The target is the Doc toxin (death on curing protein) of Methylovulum miyakonense.

Target sequence, whose residues carry no prefix: MVNKIYLAQIYFTDLSAYKIRPILVIKELDNDCICLQLTSQYRDNRIKLTNDDLIDGILKTDSLIIVPKNFTLHKTVLKRYIGEIKREKAVDIYKNFCKEIGCNK

Starting antibody Fv, with heavy (H:) and light (L:) chains each numbered sequentially: VH: QVQLQQSGPELEKPGASVKISCKASGYTFTDYDMNWVKQSHGKSLEWIGLIDPFDDRTSYNQKFRGKATLTVDKSSSTAYMDLLSLTSEDSAVYFCARQDTNDFALEYWGSGTPVTVSS VL: DIELTQSPAIMSASPGEKVTMTCSASSSVEVVHWYQQKSGTSPKRWIYDTDTLASGVPGRFSGSGSGNSYSLTISSVEAEDDATYYCQQVYDGPSTFGSGTKVEIK

Computed backbone of the complex, before any changes:
Amino acid sequence: MVNKIYLAQIYFTDLSAYKIRPILVIKELDNDCICLQLTSQYRDNRIKLTNDDLIDGILKTDSLIIVPKNFTLHKTVLKRYIGEIKREKAVDIYKNFCKEIGCNK
Amino acid sequence: QVQLQQSGPELEKPGASVKISCKASGYTFTDYDMNWVKQSHGKSLEWIGLIDPFDDRTSYNQKFRGKATLTVDKSSSTAYMDLLSLTSEDSAVYFCARQDTNDFALEYWGSGTPVTVSS
Amino acid sequence: DIELTQSPAIMSASPGEKVTMTCSASSSVEVVHWYQQKSGTSPKRWIYDTDTLASGVPGRFSGSGSGNSYSLTISSVEAEDDATYYCQQVYDGPSTFGSGTKVEIK
Repeated sequence: MVNKIYLAQIYFTDLSAYKIRPILVIKELDNDCICLQLTSQYRDNRIKLTNDDLIDGILKTDSLIIVPKNFTLHKTVLKRYIGEIKREKAVDIYKNFCKEIGCNK
Repeated sequence: QVQLQQSGPELEKPGASVKISCKASGYTFTDYDMNWVKQSHGKSLEWIGLIDPFDDRTSYNQKFRGKATLTVDKSSSTAYMDLLSLTSEDSAVYFCARQDTNDFALEYWGSGTPVTVSS
Repeated sequence: DIELTQSPAIMSASPGEKVTMTCSASSSVEVVHWYQQKSGTSPKRWIYDTDTLASGVPGRFSGSGSGNSYSLTISSVEAEDDATYYCQQVYDGPSTFGSGTKVEIK
């Protein structure tokens, strides 16, 4: 599941019942995954992701990966496989994530 | 073959409660979210909410919070919806429907359970 | 919540006519799904992901659209197409349905 992108059914604490959004799995646990969300909204601190970054699958639009915000999601909410990122892109994302949370002290 | 068999028609008085069942067969019950939909005569379909039978996780349309409660019994592959404090506004046909995991559409529907609340 | 407005509410057609109905969203959505419901029966998944026909759906049906505007077209209606058609969005909870388009075949 790691480095794969899925459509996930995500529950938020706001008034909306749920949202279905693309996510990237960065770590697999026993019944859960640690995930980063994809978005089309540009902001600073977001990592560009395009179809050139994929080894498999297709993004409908160019996307950005939100860091360091992450989710622990149960594997059952990862509903539809979209694609898989190239290893070199995964390394870049992991380095940015670690930078943002300070794990290279 | 996938089937969703719903309980029969209900006739109730205002203020009562009703429990509607939806028995699933022909697939692994815990692999798919069960949705509930209300259809009033002459009105559009309204999404009530869903339940993930694997871990009992629910999501409700805010309009139905406090009105509807969704539960499952894994051992009998049955989903339930409780409607509380019935009023004439609750008179409708209620459907259970299985959500597809690929497109999230409601692929299979129960036959519907009519609920009539007398005035 | 995302409101879906279907138009027209009711339409009549003769066998062989082309009909088109619309589903307009109050804000942009990713896809819509379409359901067919005949009188006294449960809805059936008809078109999903905007333009993909469900299994068993005749090829005379098609779906199209993006963003705020979607449509269902029947290229040459037949008597069996007499039904109400509903659009749905699911990606932005709570899920919502359109008010329906009733197609009456003369």

Nothing here is measured by experiment; structures and binding effects alike are computational predictions.

Do you think H:T101P leaves the target bound more firmly than the starting design does? No, the prediction is far less firmly. H:T101, in CDR-H3, only grazes the target's K79 and R80, yet with proline no reliable binding arrangement emerges. Such faint contacts hardly explain the loss; proline's restricted backbone may distort the loop. The starting design remains the current lead.

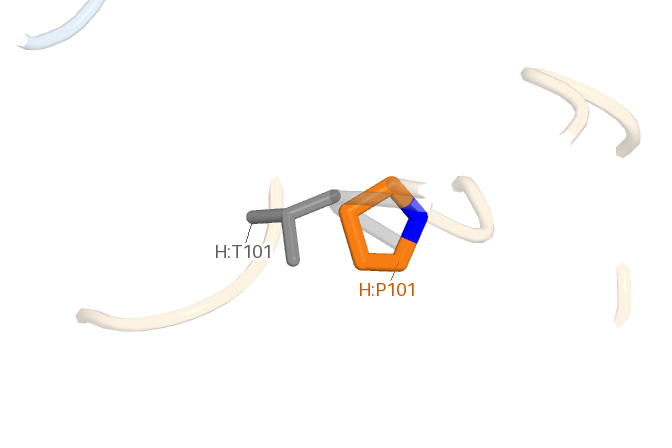
H:T101P has no target residue near enough to draw; close-ups show the old side chain in gray, the new in orange and target residues in blue. The close-ups each come from a single predicted structure, whose polar contacts are dashed; the text counts only contacts that most of the models share.

What is the expected affinity change for H:S59Q/H:F104N/L:Y91R? A large decrease. In the current lead, H:S59 rests against Y11, H:F104 nestles among L7, I20 and K79, and L:Y91 makes backbone hydrogen bonds to I20 and R21. The variant cannot be placed with confidence. Polar asparagine seems a poor partner for leucine and isoleucine, but the three substitutions cannot be separated.

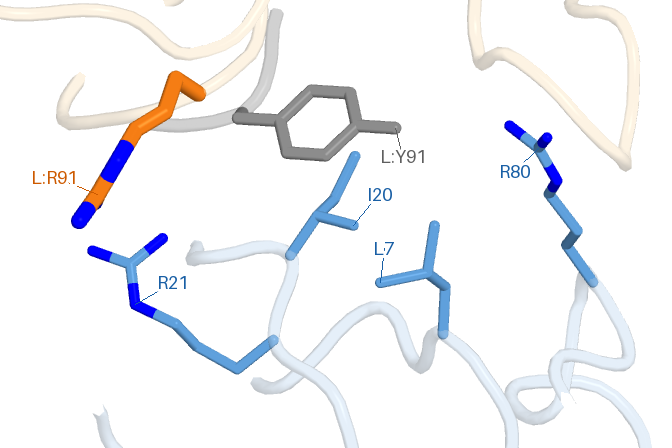
L:Y91R is overlaid on the earlier pose, beside L7, I20, R21 and R80.

Would H:N102R/H:F104L/L:V90L hurt the binder's grip? Yes, predicted binding weakens greatly, and the docking becomes uncertain. Beforehand, H:N102 brushes R80 and L:V90 hydrogen-bonds to Y18 through its backbone. Leucine keeps H:104 hydrophobic but lacks the broad ring, which may matter, as may the added bulk at the other two sites.

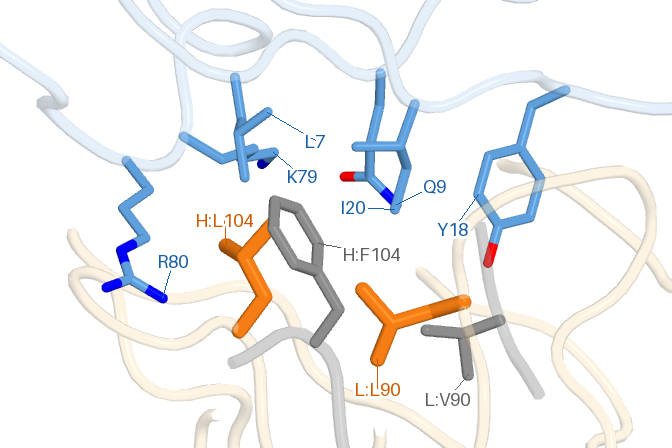
H:F104L and L:V90L appear with L7, Q9, Y18, I20, K79 and R80.

Can you tell me if L:S95R compromises binding? It does, severely, in the prediction. This CDR-L3 serine lies just within reach of Y18, and arginine leaves no convincing complex. Perhaps there is too little room for a long, charged side chain.

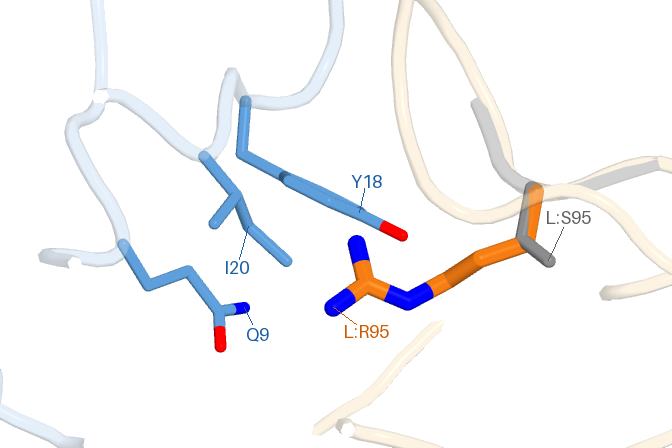
L:S95R is overlaid on the earlier pose, near Q9, Y18 and I20.

Would H:D33K/H:T101W/L:Y91W likely compromise the hold on the target? Yes, the modelled hold is far weaker, with no dependable pose. H:D33, in CDR-H1, forms a salt bridge with K79, so lysine could turn attraction into repulsion. The tryptophans might also crowd the loops facing R80 and I20.

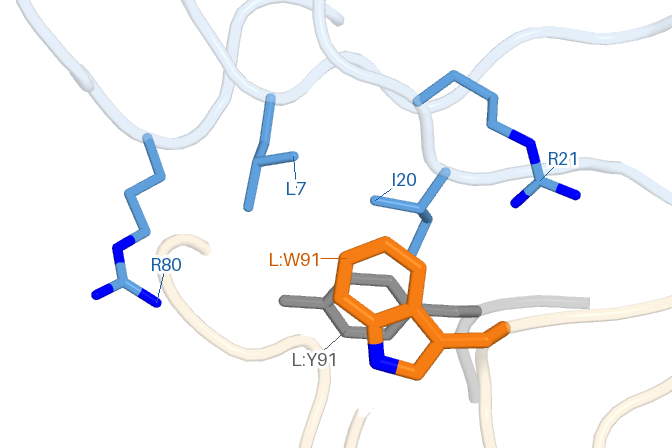
L:Y91W is overlaid on the earlier pose, beside L7, I20, R21 and R80.

Does H:D52L leave the target bound more firmly than the current lead does? Yes, it is predicted to. The CDR-H2 aspartate scarcely reaches T76, whereas leucine settles against Y11, and H:S59 gains a hydrogen bond to the backbone of S16. A nonpolar side chain probably suits the tyrosine ring better than a charge does. H:D52L is carried forward in the current lead.

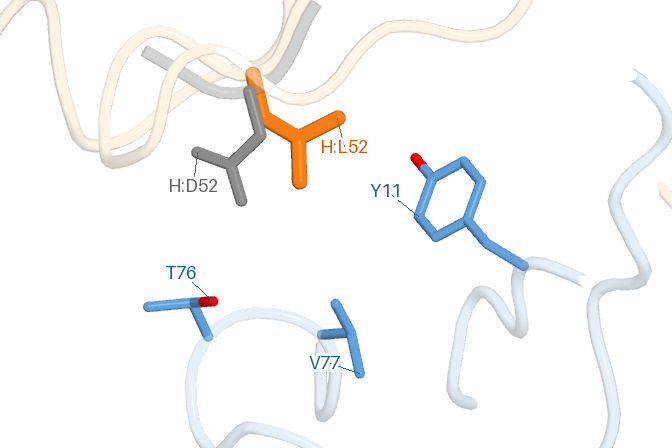
H:D52L appears with Y11, T76 and V77.

How is affinity expected to change with H:F54Y/H:F104V/L:D92Y? It decreases. H:Y54 keeps the contacts with H74 and T76, but H:V104 reaches only I20, giving up L7 and K79. L:Y92 trades a salt bridge with R21 for a hydrogen bond and packing. Backbone hydrogen bonds from H:N102 to R80 and from L:Y91 to R21 also disappear. Thinner packing and lost charge pairing are both plausible causes.

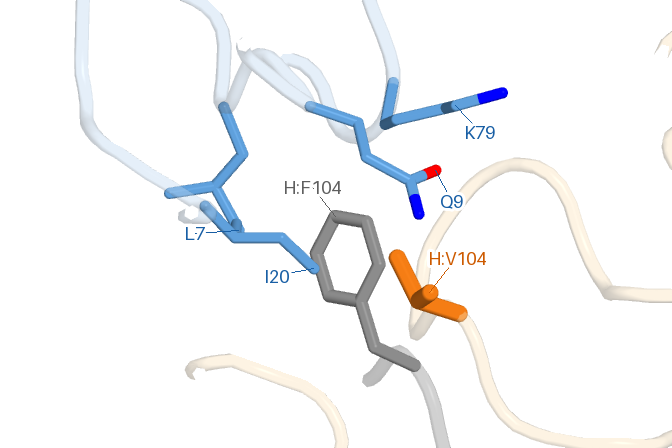
H:F104V appears with L7, Q9, I20 and K79.

Would H:F104W/L:D92F/L:G93A hurt the grip? Yes, computed binding weakens, and the antibody docks differently. H:104 moves from the L7 and I20 patch to K60 and T61, while L:92 leaves R21 for L7, R80 and I82. L:93 loses its backbone pairing with Y18 and meets I58. These new contacts apparently fail to repay the loss of the old ones.

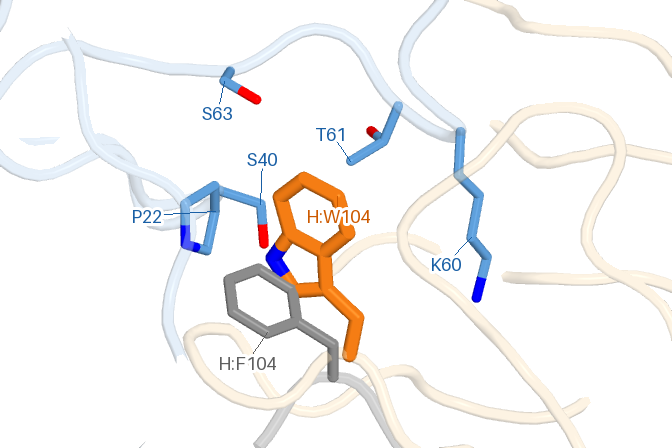
H:F104W appears with P22, S40, K60, T61 and S63, the old binder overlaid on the new pose.

Tell me, does H:R57M/H:Q99N/H:F104I compromise binding? Yes, predicted binding falls sharply, and no clear placement survives. The original residues lean on Y11, hydrogen-bond to Q9 and cover the L7 and I20 patch, respectively. Asparagine may be too short to reach Q9, and branched isoleucine may fit poorly, though neither is tested alone.

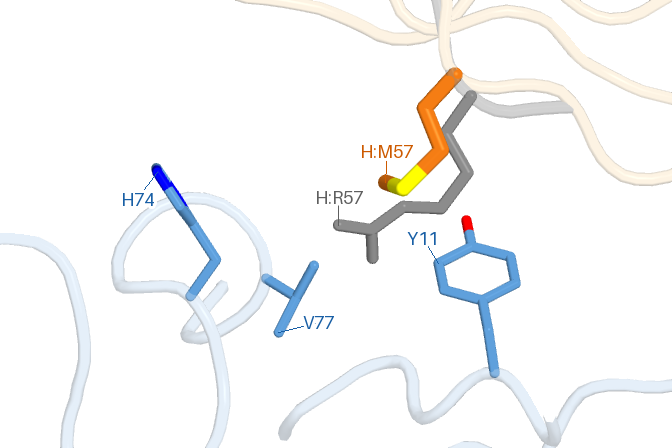
H:R57M is overlaid on the earlier pose, near Y11, H74 and V77.

Is H:F54Y/H:R57E/L:V90I likely to compromise the hold? Yes, the expected loss is large. Yet H:54 still meets H74 and T76, H:57 still meets Y11, and L:90 keeps its bond to Y18 while adding contact with I20. Elsewhere, H:T101 gains packing against K79 and H:S59 loses its bond to S16. The contacts do not explain so large a drop; the charge reversal at H:57 is one suspect.

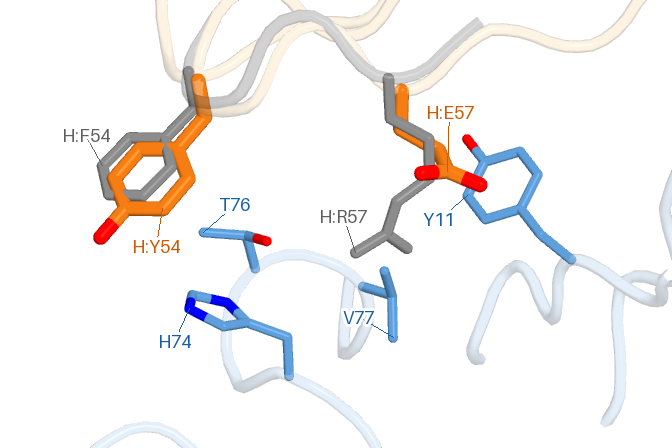
H:F54Y and H:R57E appear with Y11, H74, T76 and V77.

Would you say L:P94R leaves the target bound more firmly? No, far less firmly, as modelled. L:P94 has no lasting target contact in the current lead, yet arginine leaves the complex ill defined. Proline may shape CDR-L3 so that its neighbours can pair with the target's backbone.

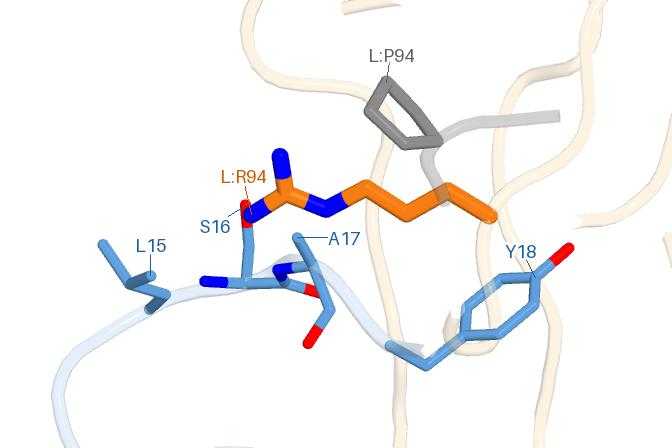
L:P94R is overlaid on the earlier pose, near L15, S16, A17 and Y18.

What affinity change should we expect from L:S95E? A large decrease. Glutamate replaces the serine skimming Y18, and again no trustworthy pose results. Since both charges fail here, the likelier problem is size, or burying any charge at all.

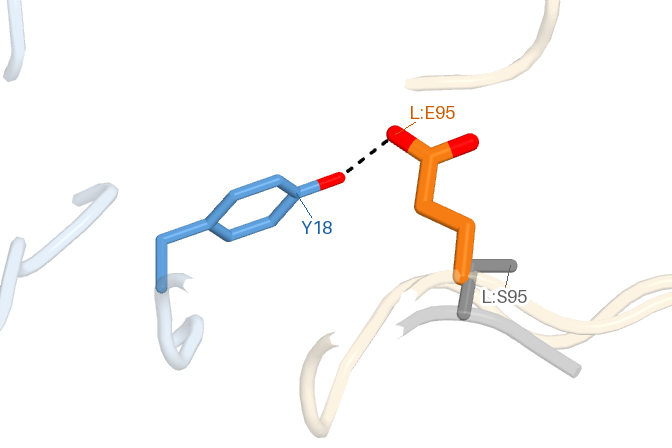
L:S95E appears with Y18.

Would H:D33L/H:Q99L/H:F104L hurt the binder's grip? Yes, it should weaken greatly, and the binding geometry is unresolved. Leucines can reproduce neither the salt bridge to K79 nor the hydrogen bond to Q9, and the ring against L7 and I20 goes too. Hydrophobicity alone seems insufficient.

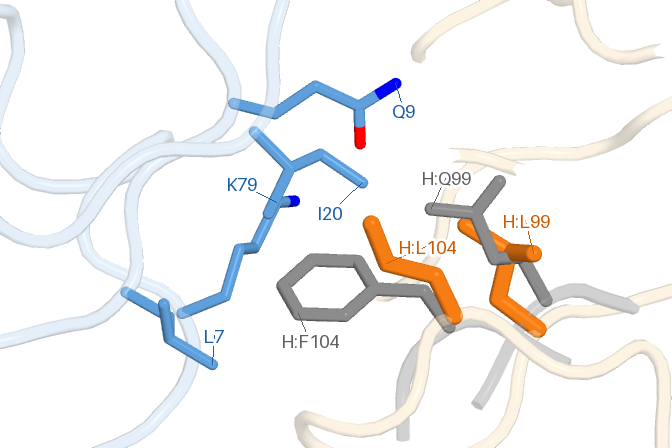
H:F104L and H:Q99L are overlaid on the earlier pose, near L7, Q9, I20 and K79.

Can you tell whether H:L50Y/H:F104W/L:S95M compromises binding? It is predicted to, heavily, with no credible docking. H:L50 lies against Y11, H:F104 against L7, I20 and K79, and L:S95 at the edge of Y18. All three grow larger, so crowding is a reasonable guess.

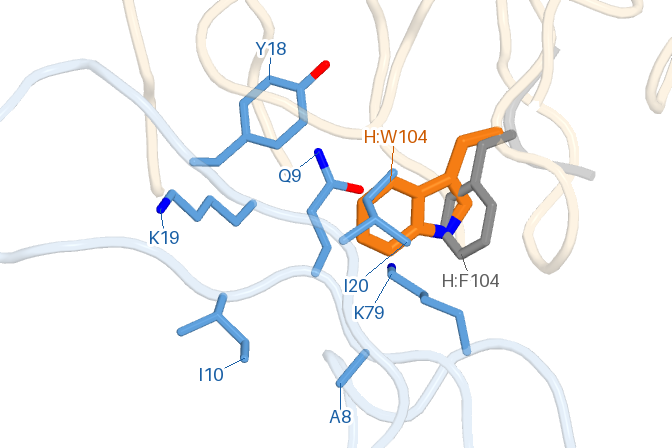
H:F104W is overlaid on the earlier pose, among A8, Q9, I10, Y18, K19, I20 and K79.

Would H:F54I/H:D103Y/L:Y91R likely compromise the hold? No, the predicted hold tightens. H:I54 lets go of H74 and T76, but H:Y103 lies against R80, where aspartate has no steady contact; aromatic rings often pair well with arginine. L:R91 loses packing with L7 and I20, keeps the backbone bonds to I20 and R21, and rests against R21 despite their like charges.

Elsewhere, H:L50 gains contact with Y18 and H:F104 with Q9, while L:D49 switches its salt bridge from R80 to K60. No single substitution can claim the gain, and all three join the current lead. Notice that L:Y91R also belongs to an earlier losing trio: a group's result is no verdict on each member.

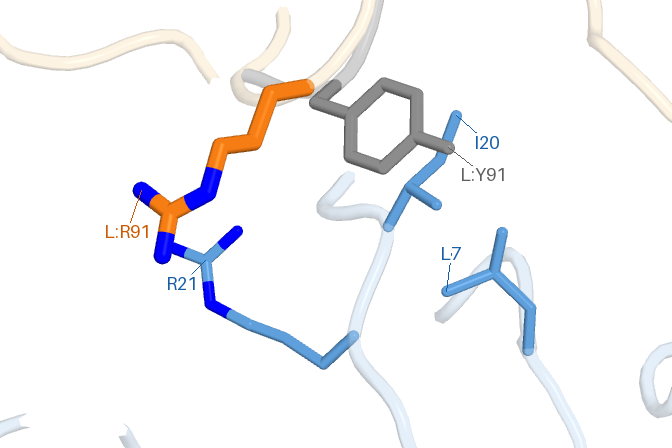
L:Y91R appears with L7, I20 and R21.

Do you think H:D33H/H:T58I/H:A105S leaves the target bound more firmly than the current lead does? Yes, far more firmly, by prediction. H:H33 gives up the K79 salt bridge to sit against Q9 and Y11 and hydrogen-bond to Y11, a double role suited to a polar ring. H:I58 gains only a glancing contact with L15, and H:105 has no steady contact before or after.

CDR-H2 contacts shift too: H:L50, H:L52 and H:S59 leave Y11, H:L52 meets V77, H:I54 meets H74, and H:R57 bonds to the backbone of T72. The benefit may lie in this wider rearrangement, and the three substitutions are kept together.

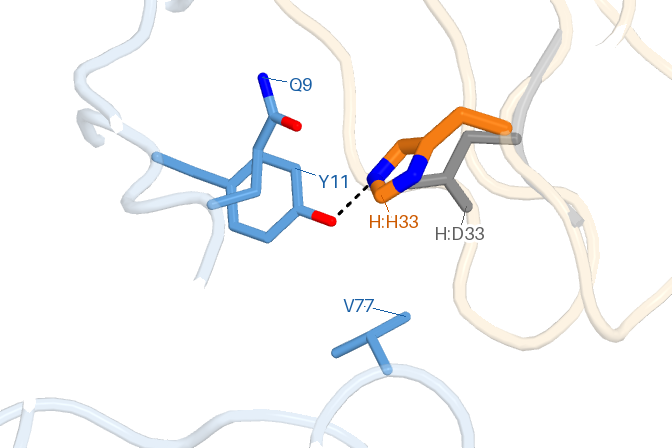
H:D33H appears with Q9, Y11 and V77, the old binder overlaid on the new pose.

The best design overall thus carries H:D33H/H:D52L/H:F54I/H:T58I/H:D103Y/H:A105S/L:Y91R. It has a confidently modelled interface and is predicted to bind far better than the start.

Its sequence: VH: QVQLQQSGPELEKPGASVKISCKASGYTFTDYHMNWVKQSHGKSLEWIGLILPIDDRISYNQKFRGKATLTVDKSSSTAYMDLLSLTSEDSAVYFCARQDTNYFSLEYWGSGTPVTVSS VL: DIELTQSPAIMSASPGEKVTMTCSASSSVEVVHWYQQKSGTSPKRWIYDTDTLASGVPGRFSGSGSGNSYSLTISSVEAEDDATYYCQQVRDGPSTFGSGTKVEIK

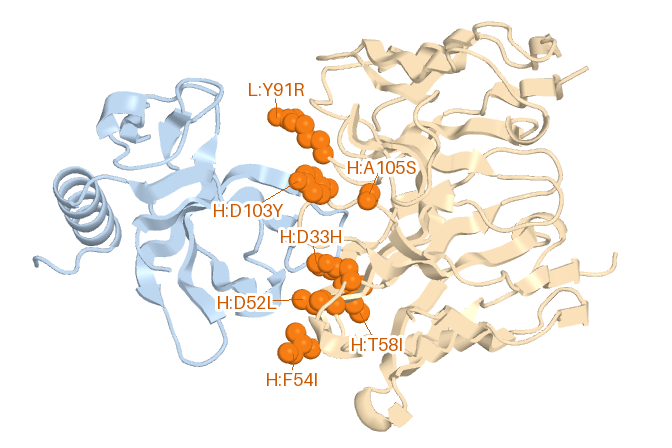
The whole final complex shows the target in pale blue, the binder in pale orange and side chains differing from the start as orange spheres.

So what does this target want from a binder? The predictions favor a CDR-L3 whose backbone, at L:90, L:91 and L:93, hydrogen-bonds to Y18, I20 and R21, supported by an acid at L:92 facing R21, proline at L:94 and a small serine at L:95. In CDR-H3 they favor glutamine at H:99 for Q9, tyrosine at H:103 for R80 and phenylalanine at H:104 for L7 and I20. Every variant replacing that phenylalanine fares worse, though always alongside other substitutions.

Around Y11, H74 and V77, the favored combination is a polar ring at H:33, aliphatic side chains at H:52 and H:54, and arginine at H:57; of these, only H:L52 has its benefit isolated. The predictions discourage proline at H:101, arginine at L:94 and long, charged side chains at L:95, even where the residue being replaced hardly touches the target.